# A minibinder against a gammaproteobacterial PAS domain-containing protein

Target sequence: MRLEVFCEDRLGLTRELLDLLVLRGIDLRGIDIDPIGRIYLNFAELEFARFSSLMAEIRRIAGVTDVRTVPWMPSEREHLALSALLVAMPEPVLSLDTKGRVELANPASCLLFGQSQAKLRNHPVAQLIADFNVQRWLESSPQETHAE

Starting binder, 70 residues: DESERERLLRKLLEIQAKIAAARAKAKAGSDSDEIEELFEEMAEVLYRLGMKPIFLNLPFGNLHIYVNPN

In silico complex, binder last:
Amino acid sequence: MRLEVFCEDRLGLTRELLDLLVLRGIDLRGIDIDPIGRIYLNFAELEFARFSSLMAEIRRIAGVTDVRTVPWMPSEREHLALSALLVAMPEPVLSLDTKGRVELANPASCLLFGQSQAKLRNHPVAQLIADFNVQRWLESSPQETHAE
Amino acid sequence: DESERERLLRKLLEIQAKIAAARAKAKAGSDSDEIEELFEEMAEVLYRLGMKPIFLNLPFGNLHIYVNPN
């Protein structure tokens, strides 16, 4: 469950919001604050009665102007957009996380490796490409974009 | 910042739509210059979003790798 909290720029509002979640025994999975100052909350699904009560309590916090459900946290939306774009590319493309595991493999890359996207996902890329080291690449100069 | 990131993400979706349209128009071997220009524009946007491309010439084919920093 994901909430977007519309609020005035008021010192202490985030703390009051978190204190409310703790008081209600809600296990927070993630929080994000965008540059405009909107607060995003990710937590486990609640029963409708608990959810309705929580929404009402959030709206009563001084400085909160609105609260609504959203399908994605800001960070998740960015990832989905990048993933959708990379899938559209006709050439073999892999997207990796910072640990060097495959996040996305487009259809052309699946053909290149002879494996389905499901088998490639979360797979360490070093097992697909010998001697590839994502950490070495992350530490390299921006001018060096070709692998060894 | 967040406003510029949102603009860049919208631009990526716009480029994806243009590539799809260009490929739908393209017949075997035609008009690859437009698609190449769109990929160059996409690479610039991905760079500004913090994604650095790696290009590998493998014995069995060419591969693009993008590392998501987030």

The binder's two helices lie against the target's helix from E78 to A88 and the loop after it. Its first strand runs beside the target's tail around T145, while its second pairs with the target's backbone from P92 to L96.

All structures and outcomes here are computed by comparing modelled complexes, not measured. Each mutant is judged against the baseline, the best design up to that point.

## Helix 1 and the start of strand 2

The first mutant changes E to W at position 2 and R to Y at position 23, where the old residues rest on target P35 and P90 respectively. The pair is expected to improve binding, and it becomes the baseline. W2 lies against target D32, P74 and S75 and hydrogen-bonds to D32, while Y23 covers target P90 and E91 and hydrogen-bonds to E91. Broad rings plausibly suit these proline-containing surfaces, but neither change can be credited alone.

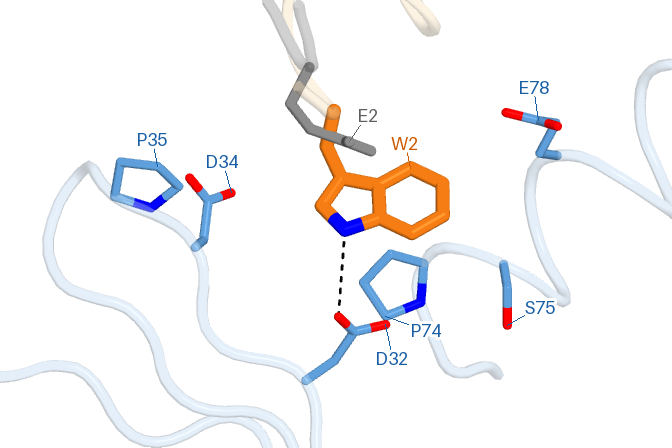
E to W at position 2 near target D32, P35, P74 and S75, with the old side chain gray, the new one orange and target residues blue. Here and below, any dashes link polar atoms that lie close in one sampled model; the text follows the consensus of the predictions, so the two can differ.

Next comes G to M at position 61, where the glycine only grazes target L112. Predicted affinity falls sharply. M61 settles on L112, but binder F60 loses target L112 and F113, and binder L63 loses target V93. The turn into strand 2 may need glycine's backbone freedom to place these neighbours.

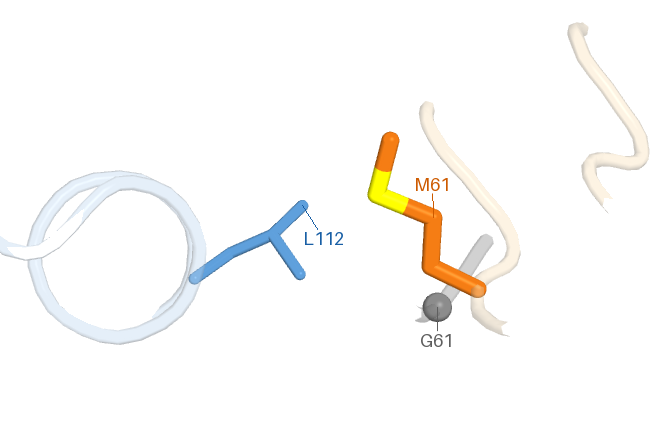
G to M at position 61, beside target L112.

Another mutant changes S to E at position 3, which has no lasting contact with the target. Its modelled affinity is lower than the baseline's. E3 makes no stable contact either, yet helix 1 loses contacts with target S75, E78 and M89. Nothing direct explains this, though added negative charge may suit this acidic region poorly.

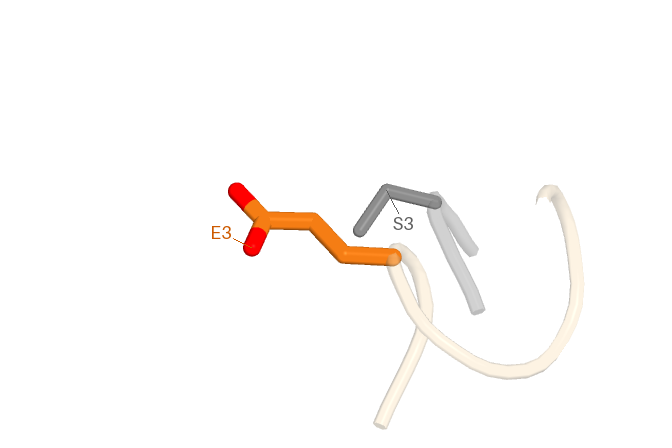
S to E at position 3, with no target residue near enough to draw.

Y to F at position 23 removes the hydroxyl from the ring that covers target P90 and hydrogen-bonds to E91. This is expected to leave binding about as it is, and Y23 stays. F23 still lies on both residues without the hydrogen bond, suggesting that the ring matters more than the hydroxyl.

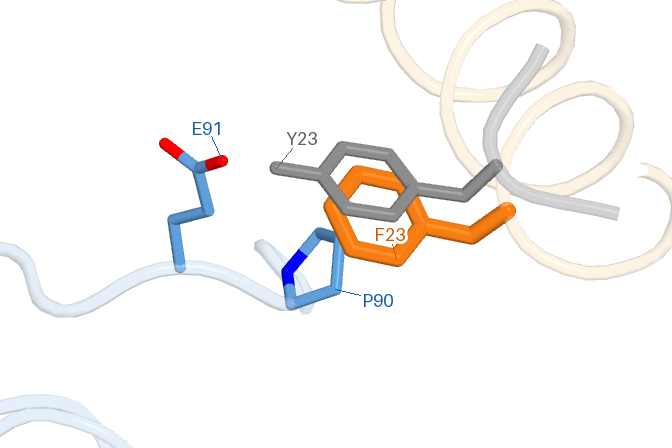
Y to F at position 23, against target P90 and E91.

## The strands and neighbouring helix positions

Y to L at position 23 is paired with L to M at position 63. Y23 covers target P90 and E91, and L63 nestles among target P92, V93, L94, L112 and F113. Predicted affinity drops steeply, and the binder cannot be placed with confidence. Losing the ring or a closely fitting leucine could be responsible.

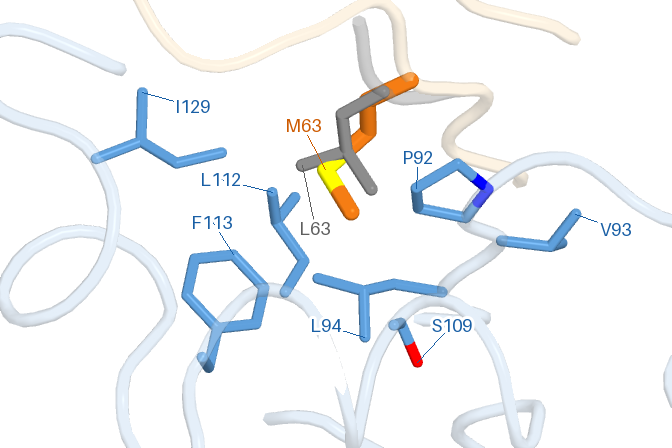
L to M at position 63, among target P92, V93, L94, L112 and F113.

The next mutant changes H to E at position 64 and Y to T at position 66. Both old residues pair with the target's backbone and touch its V93; H64 also hydrogen-bonds to target E91, and Y66 touches target L86. Computed affinity is far below the baseline's, with no reliable binding arrangement. Glutamate may repel E91, and threonine would cover less hydrophobic surface.

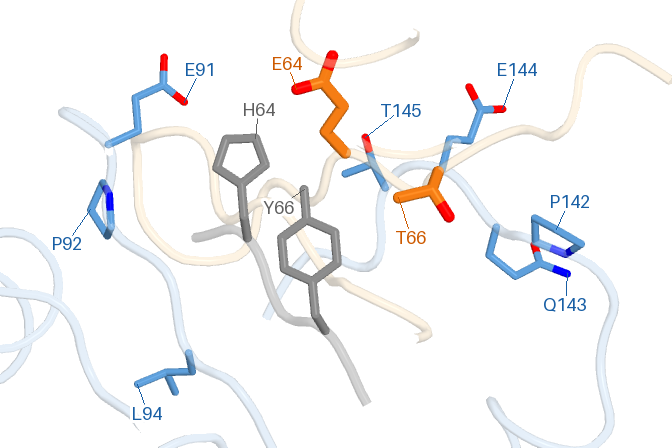
H to E at position 64 and Y to T at position 66, laid onto the baseline's pose near target E91, P92 and L94.

H to V at position 64 comes with I to L at position 65. H64 contacts target E91 and V93, and I65 rests on target L96 and F132. Together the changes are expected to weaken binding greatly. V64 keeps the backbone pairing but loses both side-chain partners, while L65 adds target L94 to its contacts. Backbone pairing alone seems insufficient, although either change could be at fault.

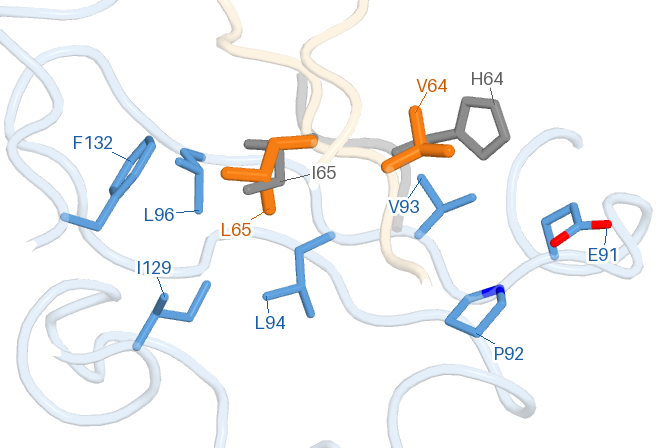
H to V at position 64 and I to L at position 65, with target E91, V93, L94, L96 and F132.

In helix 2, a mutant changes M to Q at position 42 and L to Y at position 49. M42 touches target M89, and L49 skims target E78 and L82. Predicted affinity falls. Q42 keeps M89 and Y49 leans on L82, but binder I19 loses target M89 and binder Y66 loses target L86. Added polarity or bulk may disturb the fit.

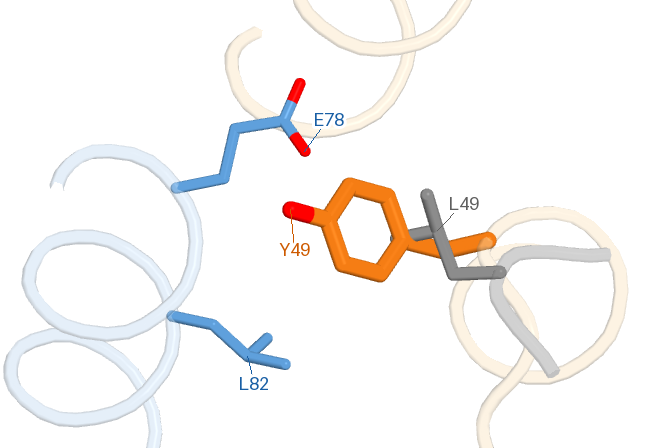
L to Y at position 49, beside target E78 and L82.

N to L at position 57 is combined with N to I at position 62. N57 is only just in reach of target A147, and N62 of target P92 and L112. Modelled affinity is much lower than the baseline's, and the binder's placement is uncertain. Such sparse contacts do not explain the loss, but the asparagines flank the turn and may help shape it.

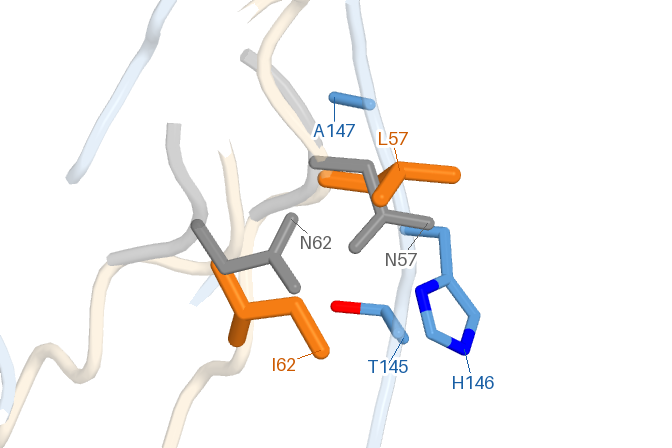
N to L at position 57 and N to I at position 62, with target T145, H146 and A147.

N to W at position 57 alters that marginal contact with target A147 on its own. Binding is expected to stay about the same, so N57 is retained. W57 lies on target H146, and its backbone hydrogen-bonds to A147. This tolerance casts suspicion on position 62 in the previous mutant, although leucine at 57 is untested alone.

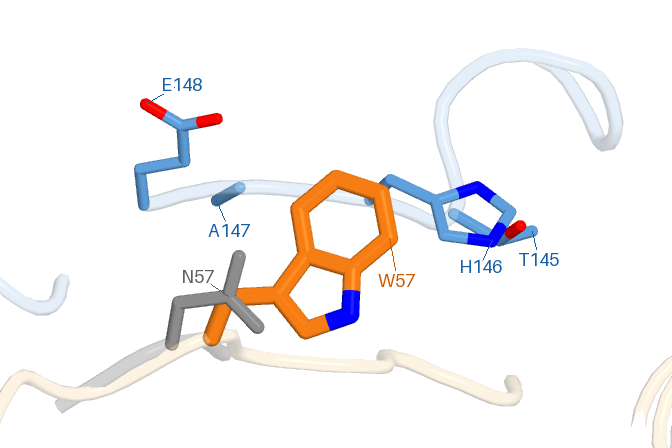
N to W at position 57, alongside target T145 to E148.

A further mutant changes M to D at position 51 and V to K at position 67. M51 lightly touches target L82, L86 and S95, while V67 sits against target L96, W137 and L138. Predicted affinity plunges, and no dependable complex emerges. Both changes put charge into largely hydrophobic surroundings, where shedding water is probably costly.

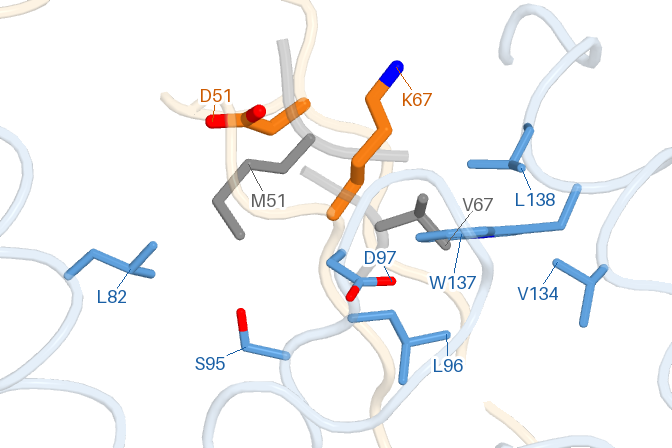
M to D at position 51 and V to K at position 67, with target L82, L96, W137 and L138.

## The binder's termini

D to S at position 1 replaces a residue with no consistent target contact. This mutant has higher computed affinity and becomes the baseline. S1 brushes target D34, the backbone of binder W2 hydrogen-bonds to D34, and binder F55 gains contact with target H146. Removing a negative charge near D34 probably eases repulsion.

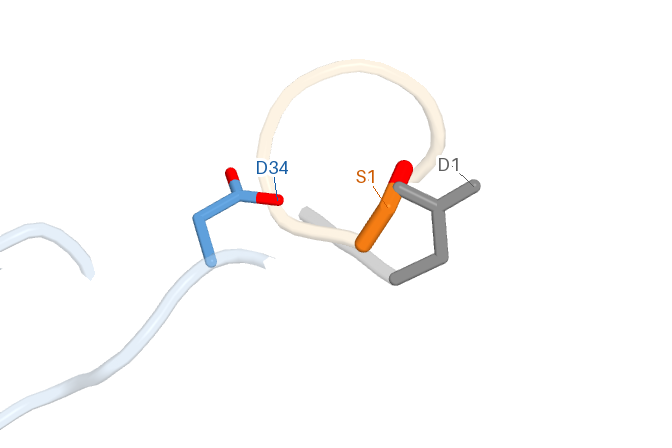
D to S at position 1, near target D34.

At the other end, P to L at position 69 replaces a proline that grazes target T98. The change is expected to improve binding and is carried forward. L69 only lightly touches target T98 and L138. Elsewhere, binder Q16 and M42 gain contacts with target L85, while W2 loses its hydrogen bond to target D34. The local contacts explain little; removing proline may let the strand settle differently.

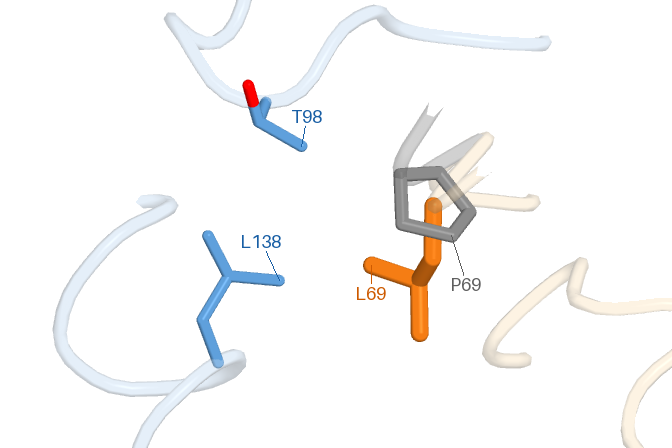
P to L at position 69, near target T98 and L138.

## Helix 2 and the paired strand

L to F at position 46 enlarges a side chain that just reaches target L82 and L86. Predicted affinity holds roughly steady, and L46 remains. F46 meets both leucines more fully, but binder M42 loses target L85, so the ring may simply trade one contact for another.

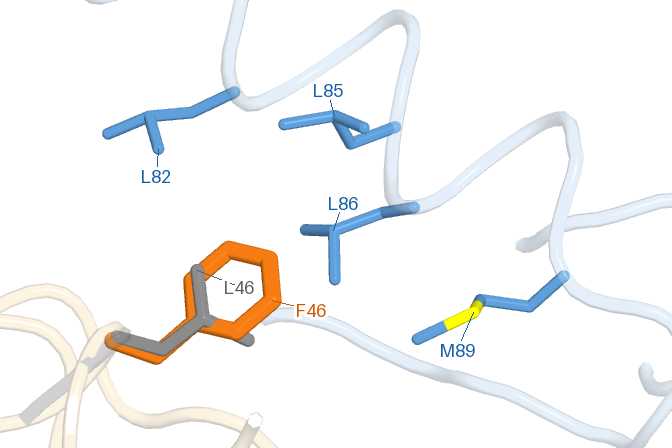
L to F at position 46, facing target L82, L85, L86 and M89.

L to E at position 46 puts an acid in place of the same light contact with target L82 and L86. Modelled affinity is lower than the baseline's. E46 only skims L86, and binder M42 again loses target L85. Since phenylalanine shares that loss without a penalty, charge beside the leucines is the likelier cause.

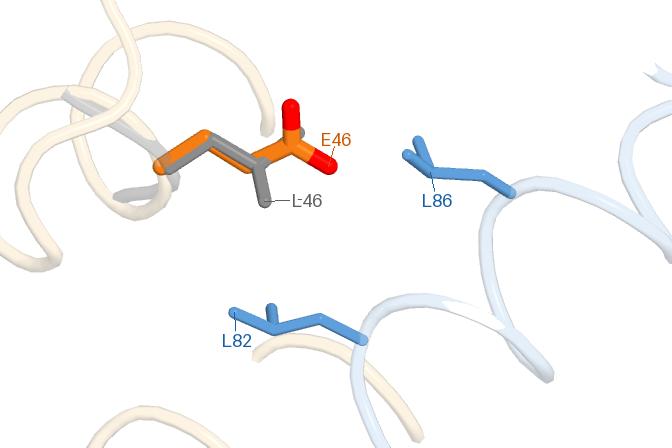
L to E at position 46, beside target L82 and L86.

L to D at position 49 is joined by H to S at position 64. L49 grazes target E78 and L82, while H64 pairs with the target's strand and rests on its V93. The pair is expected to weaken binding greatly. D49 brings negative charge close to E78, and S64 keeps the backbone pairing but loses V93. Repulsion and lost packing may both contribute.

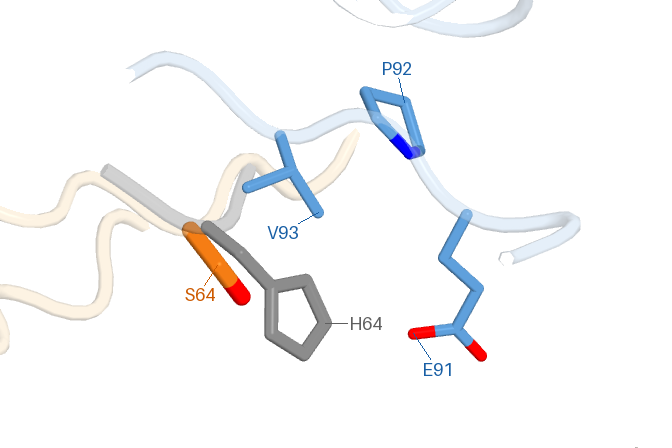
H to S at position 64, with target E91, P92 and V93.

## What the target wants

The best design overall carries D to S at position 1, E to W at position 2, R to Y at position 23 and P to L at position 69. Its interface is modelled with confidence, and it is predicted to bind far better than the starting binder.

Final sequence: SWSERERLLRKLLEIQAKIAAAYAKAKAGSDSDEIEELFEEMAEVLYRLGMKPIFLNLPFGNLHIYVNLN

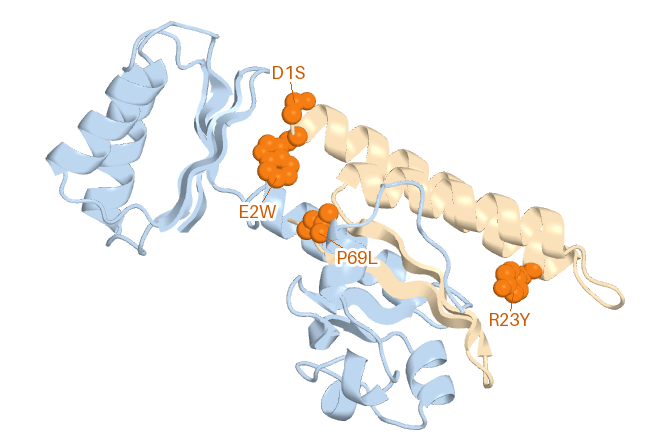
The final complex, with the target pale blue, the binder pale orange and side chains that differ from the start as orange spheres.

The predictions favor a binder strand paired with target P92 to L96. Hydrophobic side chains at binder positions 60, 63, 65 and 67 cover the target's surface from L112 and F113 to F132 and L138, while H64 and Y66 lie over target V93. G61 appears to need preserving. So does H64, though its replacements all come with a second change.

Along the binder's helices, the predictions favor nonpolar residues facing target L82, L85, L86 and M89, with L or F at position 46. They also favor Y or F at position 23 against target P90, and W2 near target P74, although W2 is never tested alone. Serine is preferred to aspartate at position 1, and leucine to proline at position 69.

The modelled results argue against acidic residues at binder positions 1, 3 and 46, and less certainly at 49 and 64. They also discourage charge on the hydrophobic face formed by positions 51 and 67, and added bulk at position 61.